Biochemist: The target is an RNA 2',3'-cyclic phosphodiesterase from Chloroflexota: MEQVRAFIAIELTAELKRALALIQSRLKTESRSPVKWVEPDSTHLTLKFLGSVDSEKIEEITSVMSTAARGIGPFELELNGLGVFPGPRQVHVIWVGLGGDLTRLGQLQQRIETGLIPLGFTPESRAFSPHLTLARVRDNTTPGERQQLGRTVEGAQLMSAGSLHVDSVHLIRSQLTRQGAIYSRLRTVKLD

The starting antibody Fv is: VH: EVQLVESGGGLVQPGGSLRLSCSASGFTLDDAYMHWVRQVPGKGLVWISFTRGDDSLIAYADSVRGRFIISRDNAKNTLYLEMNNLRGEDTAVYYCARWGQFSEDWGQGTLVTVSS VL: DIQLTQSPDSLAVSLGERATINCKSSQSLYEDDFYASYFNWYQQRPGQPPRLLIHWASVRASGVPDRFSGSGFGTDFTLTITSLQAEDVAIYYCQQDLKLPVTFGQGTKLEIK

A model of the two together, with the target as the first chain:
Amino acid sequence: MEQVRAFIAIELTAELKRALALIQSRLKTESRSPVKWVEPDSTHLTLKFLGSVDSEKIEEITSVMSTAARGIGPFELELNGLGVFPGPRQVHVIWVGLGGDLTRLGQLQQRIETGLIPLGFTPESRAFSPHLTLARVRDNTTPGERQQLGRTVEGAQLMSAGSLHVDSVHLIRSQLTRQGAIYSRLRTVKLD
Amino acid sequence: EVQLVESGGGLVQPGGSLRLSCSASGFTLDDAYMHWVRQVPGKGLVWISFTRGDDSLIAYADSVRGRFIISRDNAKNTLYLEMNNLRGEDTAVYYCARWGQFSEDWGQGTLVTVSS
Amino acid sequence: DIQLTQSPDSLAVSLGERATINCKSSQSLYEDDFYASYFNWYQQRPGQPPRLLIHWASVRASGVPDRFSGSGFGTDFTLTITSLQAEDVAIYYCQQDLKLPVTFGQGTKLEIK
């Protein structure tokens, strides 16, 4: 059967995408490191990475998402802090954290993860930490450049608080190309 | 200060049962990811089980599935491991641990000896 | 199950010198969407519980001295201890948490020469 690379995520509003673009623009002026900035239109709040899955499982995965969403109404999130991963001395990813109704977000994520176990998806062994990726550091970046990026991010402040109204969760296909990832929506589940 | 204190270890005969406790302080268990890891004296670390939250995800290593039951009492802030049908190979120091994405806490361990 | 193999099984190093411990995974531990390796190093001193030393291959845990560093990618990982001190006598374990069951390496015993 055909294999698709997929993940389960919340998509961003136009307002939040604009907030991310402003944050990226500010970080760009403070650093010339070889960083691949994520287009805000391509940014997602990932709840569960599925990897390569048989396309025949898409309906079962969607059913899990529907069950997980039942009884969770729409909720609000907000941007909360800047960070790096794995750490400021070896930056691979620059991200912004999330606040707001983390209780409903956590419930949704936990239900999705639990519901996927019978389908063969291994659960995480560590607590979920929601974030939005702003940039990925290129592989040929030197240790000194990575450390400088870490210092730049640690010194930066969010100038505006962006918010996100969450009313749906999506199953998204990812296709890796030489120009970057291409994302397409496979399924949508409304919260309610 | 976060602390995890295991108790309930001891000597037990093969086929017997034992219940371990892990008392937590400095945080609440409500949404923590709590693990049991064991270590045969003089040997390496072996993961046993974990649980989370009120609608907890629970998983077990194959060697203990069906015999061990992980559980928690959030009102007492205590994690449990009920061990049934114990075998000689279950002889080990048992640790409870809290694993976060950025930090970990471990208890001091409690020794379980399964011997006739 | 993902197997982790450490080398060497033991080593002796003079005070103030460098110690190097390697760990090889049977599968890649790198996650593209997180840009991180699900790989950790633990220290266990005699009579004590394990202590998280390095997480995500390269990030020191809180309270860990600068002389400890981790590196590596995918399947091959290295723990380096510079300027070795007496309190560094311990068994060191690598660990993966990408997939269940969580697995540990067999351990490397570090002694003072």

Where does it sit?

Structural biologist: Across the target's loop from T122 to H131, between a helix bearing Q110 and strands bearing F49 and F85. Antibody residues carry HC or LC, for heavy or light chain, each numbered sequentially; unprefixed residues are the target's. All structures and binding effects here are predictions, not experimental findings.

Biochemist: Round 1 is LC F34Y, at a CDR-L1 position with no stable target contact. What happens?

Structural biologist: It is predicted to be harmless, ranking about level. Tyrosine meets F49, but its hydroxyl finds no evident partner. The starting design remains the incumbent, our best so far.

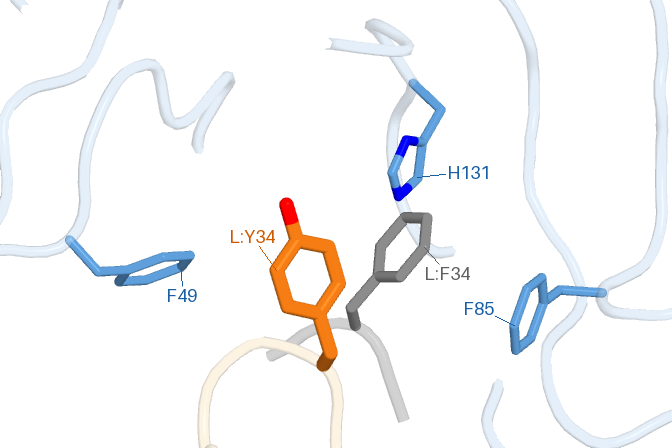
LC F34Y near F49, F85 and H131, with the old side chain gray, the new orange and target residues blue. Dashes in these pictures mark polar contacts in a single prediction; the text counts only contacts that most of the models share.

Biochemist: What about LC D32E, where aspartate only grazes R5 and L176?

Structural biologist: Computed binding goes up, making this the incumbent. Glutamate rests against L176, and LC F34 meets F49. The extra methylene probably improves reach.

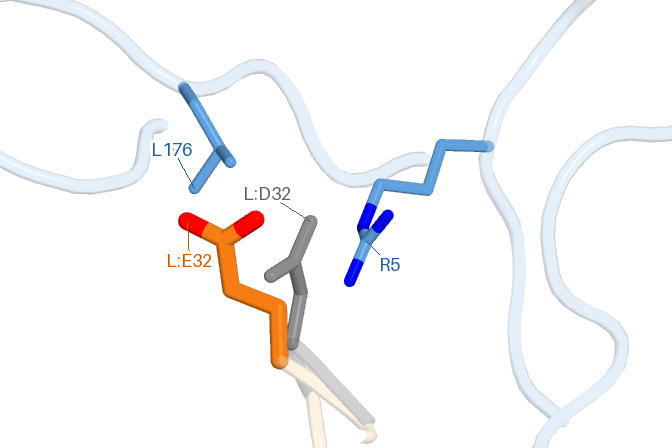
LC D32E with R5 and L176, the old binder overlaid on the new pose.

Biochemist: Round 3 pairs LC D33N with LC Y38L. The aspartate contacts F49 and forms a salt bridge with R5; the tyrosine hydrogen-bonds to E124.

Structural biologist: The pair ranks higher and is kept. Asparagine lies against T46 and F49, while leucine has no lasting contact. LC E32 now bridges to R5, perhaps making a neighboring acid unnecessary, but neither mutation can be credited alone.

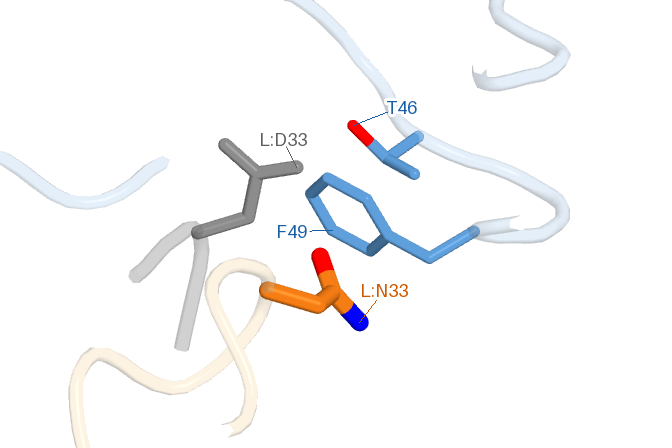
LC D33N with T46 and F49, the old binder overlaid on the new pose.

Biochemist: And LC E32D with LC N33D? Both current residues touch F49, besides reaching R5 and T46 respectively.

Structural biologist: That is expected to reduce affinity, so the incumbent stays. LC D32 keeps the contacts, but LC D33 merely brushes T46, H131 and T133. A charge may fit less comfortably there than an amide.

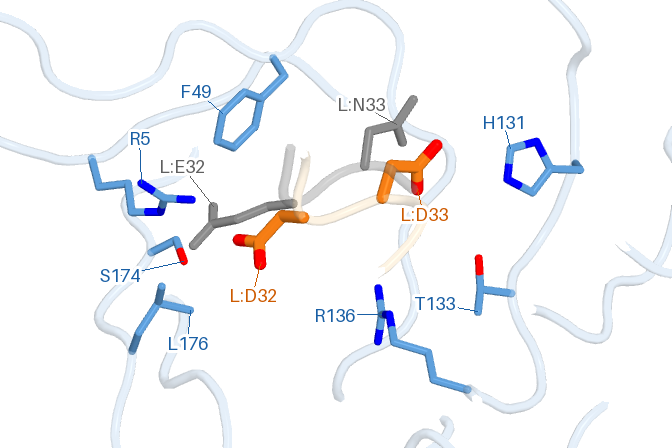
LC E32D and LC N33D near R5, F49, H131 and T133.

Biochemist: Round 5 is LC A36N. Alanine hardly reaches H92.

Structural biologist: It ranks lower and is dropped, although asparagine hydrogen-bonds to H92. The contacts don't explain the loss.

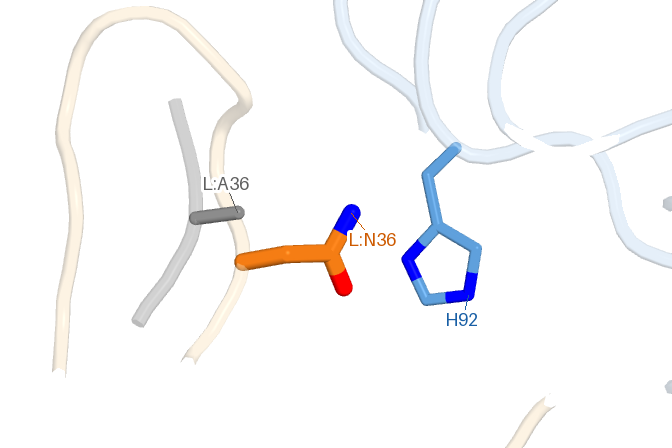
LC A36N beside H92.

Biochemist: Next come HC D54S, HC F102I and LC F34Y. The CDR-H2 aspartate has no persistent contact, the CDR-H3 phenylalanine rests on F85 and P86, and LC F34 touches H131.

Structural biologist: Together they are predicted to boost binding, and all are kept. Serine skims Q110, and isoleucine loses contact. Tyrosine nestles among F85, E124, S129 and H131, hydrogen-bonding to E124 and the S129 backbone. Unlike in round 1, it has polar partners, which may help, though credit belongs to the set.

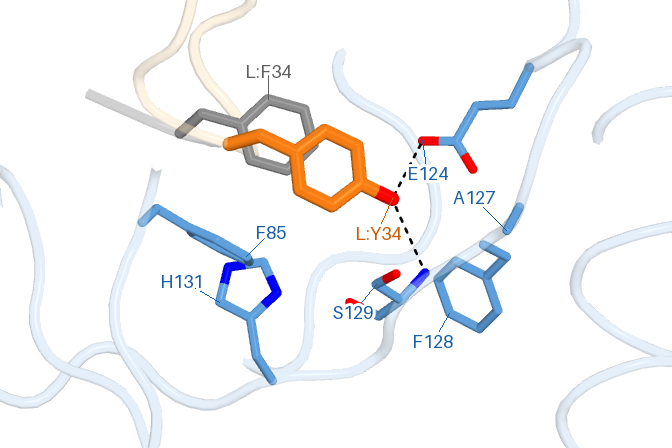
LC F34Y among F85, E124, S129 and H131.

Biochemist: Round 7 combines HC D55N, LC E32D and LC Y34F. HC D55 bridges to R111, and its backbone bonds to Q110. LC E32 holds R5 and F49, and LC Y34 has the contacts just described.

Structural biologist: Computed binding goes down sharply; the incumbent stands. Asparagine disengages, aspartate scarcely reaches R5, and phenylalanine retains only F85. Losing polar anchors on both chains is a plausible cause, but their shares are unclear.

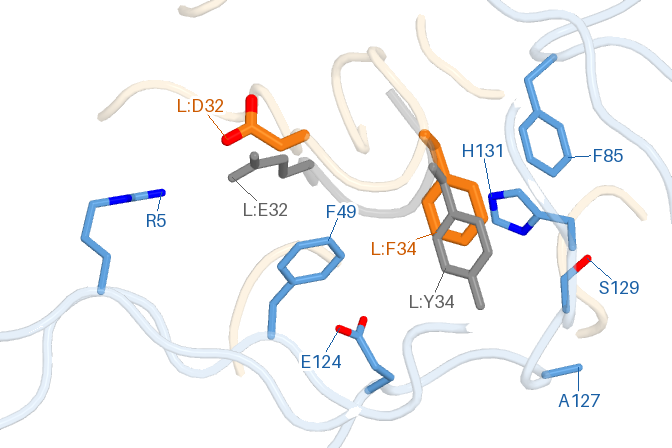
LC Y34F and LC E32D near R5, F49, F85, E124 and S129.

Biochemist: How does HC W99K fare? This CDR-H3 tryptophan lies against R126.

Structural biologist: It is predicted to be very harmful and is discarded. Lysine still touches R126, but puts positive charge beside positive charge. Repulsion and the loss of an aromatic face for arginine probably both matter.

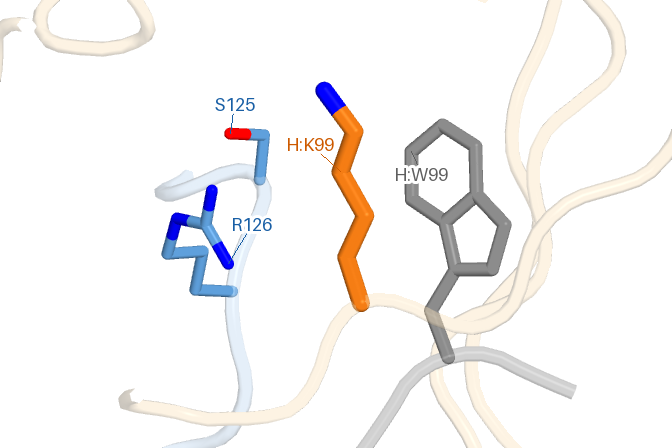
HC W99K beside S125 and R126.

Biochemist: Round 9 is LC Y34R, replacing the ring lodged among F85, E124, S129 and H131.

Structural biologist: It ranks far lower, so tyrosine stays. Arginine forms a salt bridge with E124 but gives up the rest. Apparently an ion pair cannot replace the ring's fit.

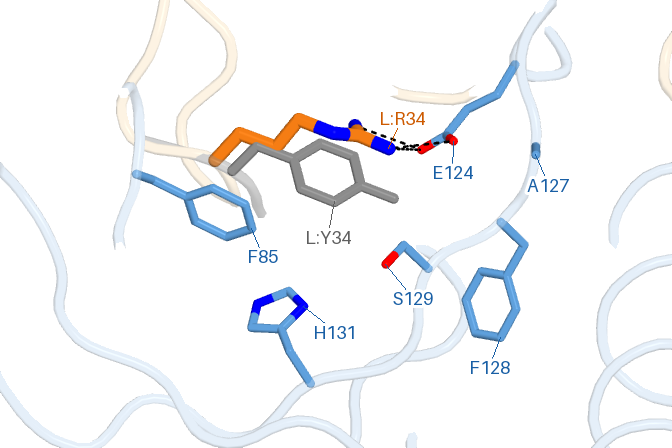
LC Y34R among F85, E124, S129 and H131.

Biochemist: And HC Q101P, where the CDR-H3 glutamine hydrogen-bonds to S129?

Structural biologist: This is predicted to diminish binding and isn't adopted. Proline leans on A127 but cannot make that bond, which may be the cost in this setting.

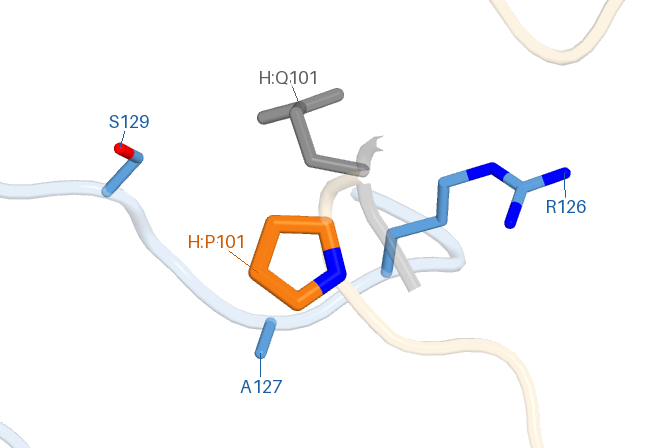
HC Q101P near R126, A127 and S129.

Biochemist: Round 11 takes LC E32D alone. Glutamate pairs with R5 and touches F49.

Structural biologist: Computed binding goes down, so glutamate remains. Aspartate preserves the salt bridge but loses F49. As in round 2, length seems to matter even at equal charge.

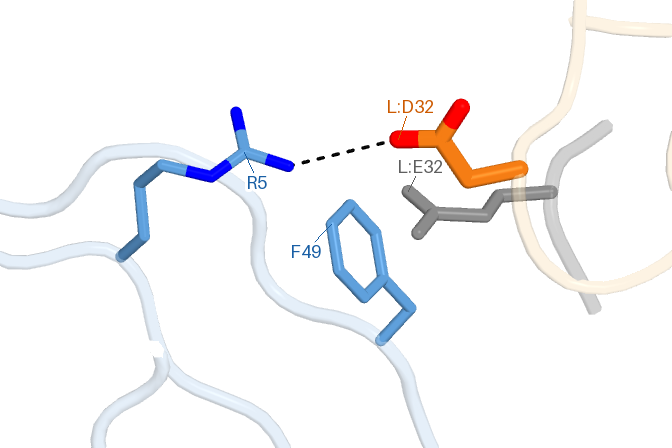
LC E32D with R5 and F49.

Biochemist: What of HC Q101P, LC E31H and LC V59G together? Glutamine bonds to S129, glutamate grazes F49, and the CDR-L2 valine rests on P86.

Structural biologist: The combination is expected to enhance affinity and becomes the incumbent. Proline and glycine make only glancing contacts. Histidine hydrogen-bonds to E124, which LC Y34 releases, and HC R52 engages Q110, E113 and T114. Replacing an acid near E124 may help; since proline alone ranks lower, the gain presumably depends on its companions.

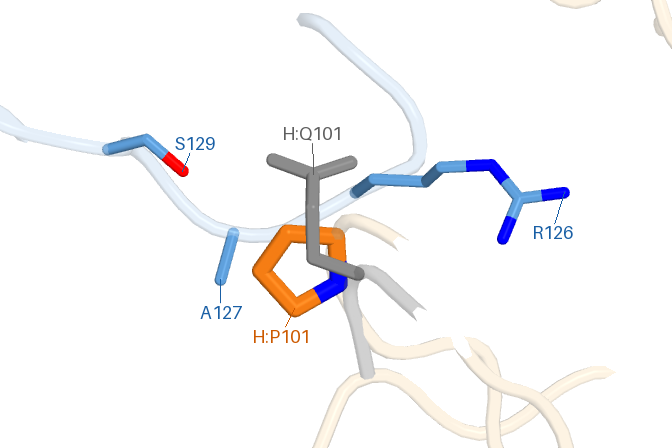
HC Q101P beside R126, A127 and S129.

Biochemist: Round 13 brings HC R52W, HC S54R and HC G100L. Arginine bridges to E113 and hydrogen-bonds to T114 and the Q110 backbone. Serine bonds to Q110, and glycine's backbone to R126.

Structural biologist: The trio ranks lower and is set aside. Tryptophan only lies against Q110, the new arginine finds no steady partner, and leucine preserves the backbone bond. I suspect the lost polar grip on the helix.

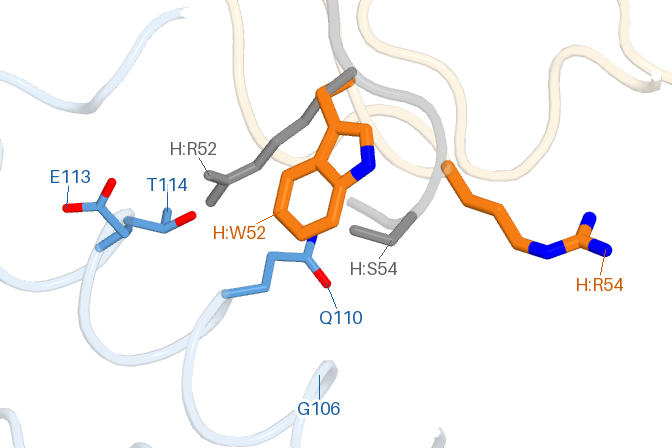
HC R52W and HC S54R near Q110, E113 and T114.

Biochemist: And HC R52D, LC G59N and LC L100I? Arginine holds that helix, glycine skims P86, and the CDR-L3 leucine covers T122 and P123.

Structural biologist: They are predicted to be harmful together, leaving the incumbent unchanged. Isoleucine keeps leucine's contacts and asparagine meets G87, but aspartate hardly reaches Q110. Short and negative, it seems ill suited to E113, though its effect isn't isolated.

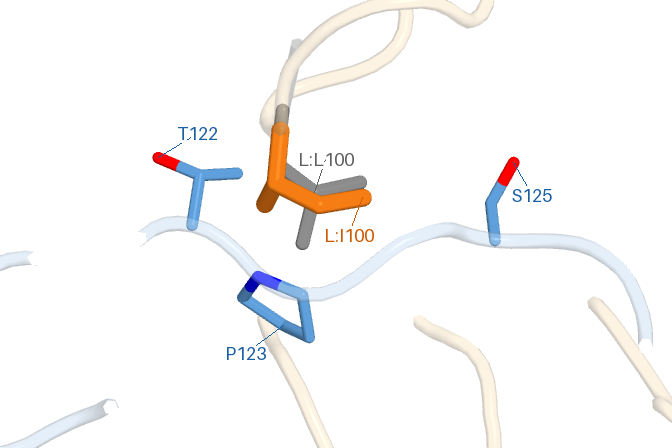
LC L100I with T122, P123 and S125.

Biochemist: Round 15 pairs HC Y33G with LC H55R. The CDR-H1 tyrosine spans S125, R126 and A127; the framework histidine touches P86 and bonds to its backbone.

Structural biologist: Computed binding goes down, and neither is kept. Glycine loses contact, arginine only brushes P86, and HC R52 shifts from Q110 and T114 to the backbone of E124 and R126, perhaps into space the ring vacates. Either mutation could be responsible.

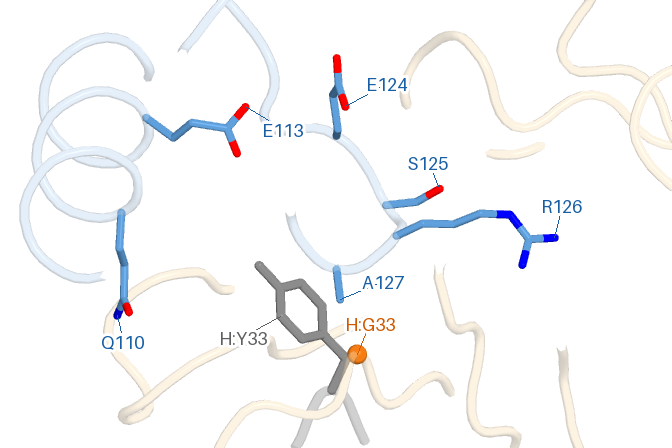
HC Y33G near Q110, E113 and E124 through A127.

Biochemist: Which design is best overall?

Structural biologist: The one from round 12, which ranks far higher than the start and has a confidently predicted interface. It carries HC D54S, HC Q101P, HC F102I, LC E31H, LC D32E, LC D33N, LC F34Y, LC Y38L and LC V59G: VH: EVQLVESGGGLVQPGGSLRLSCSASGFTLDDAYMHWVRQVPGKGLVWISFTRGSDSLIAYADSVRGRFIISRDNAKNTLYLEMNNLRGEDTAVYYCARWGPISEDWGQGTLVTVSS VL: DIQLTQSPDSLAVSLGERATINCKSSQSLYHENYYASLFNWYQQRPGQPPRLLIHWASGRASGVPDRFSGSGFGTDFTLTITSLQAEDVAIYYCQQDLKLPVTFGQGTKLEIK

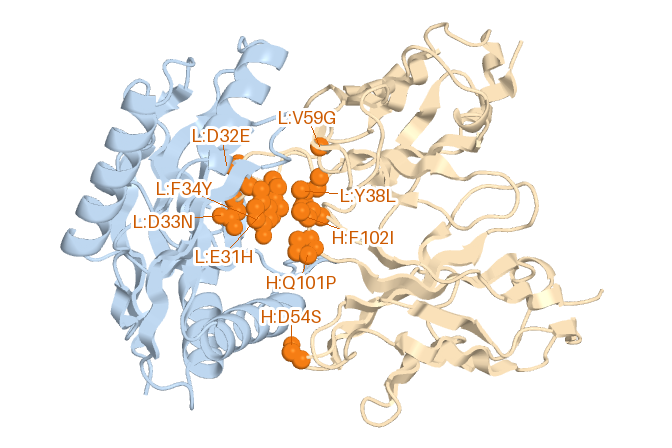
The final complex, target pale blue and binder pale orange, with side chains differing from the start as orange spheres.

Biochemist: So what does this target want?

Structural biologist: The predictions favor surrounding R126 with aromatics, HC Y33 and HC W99, and acids, HC E104 and LC D97. They favor tyrosine at LC 34 against F85, S129 and H131, and glutamate's reach at LC 32 for R5 and F49. With evidence only from combined mutations, they also favor arginine at HC 52 facing E113, histidine at LC 31 by E124, and neutral asparagine at LC 33.

They disfavor lysine at HC 99 beside R126, shortening LC E32, enlarging LC A36 to asparagine, introducing HC Q101P alone, and trading the LC Y34 ring for a salt bridge.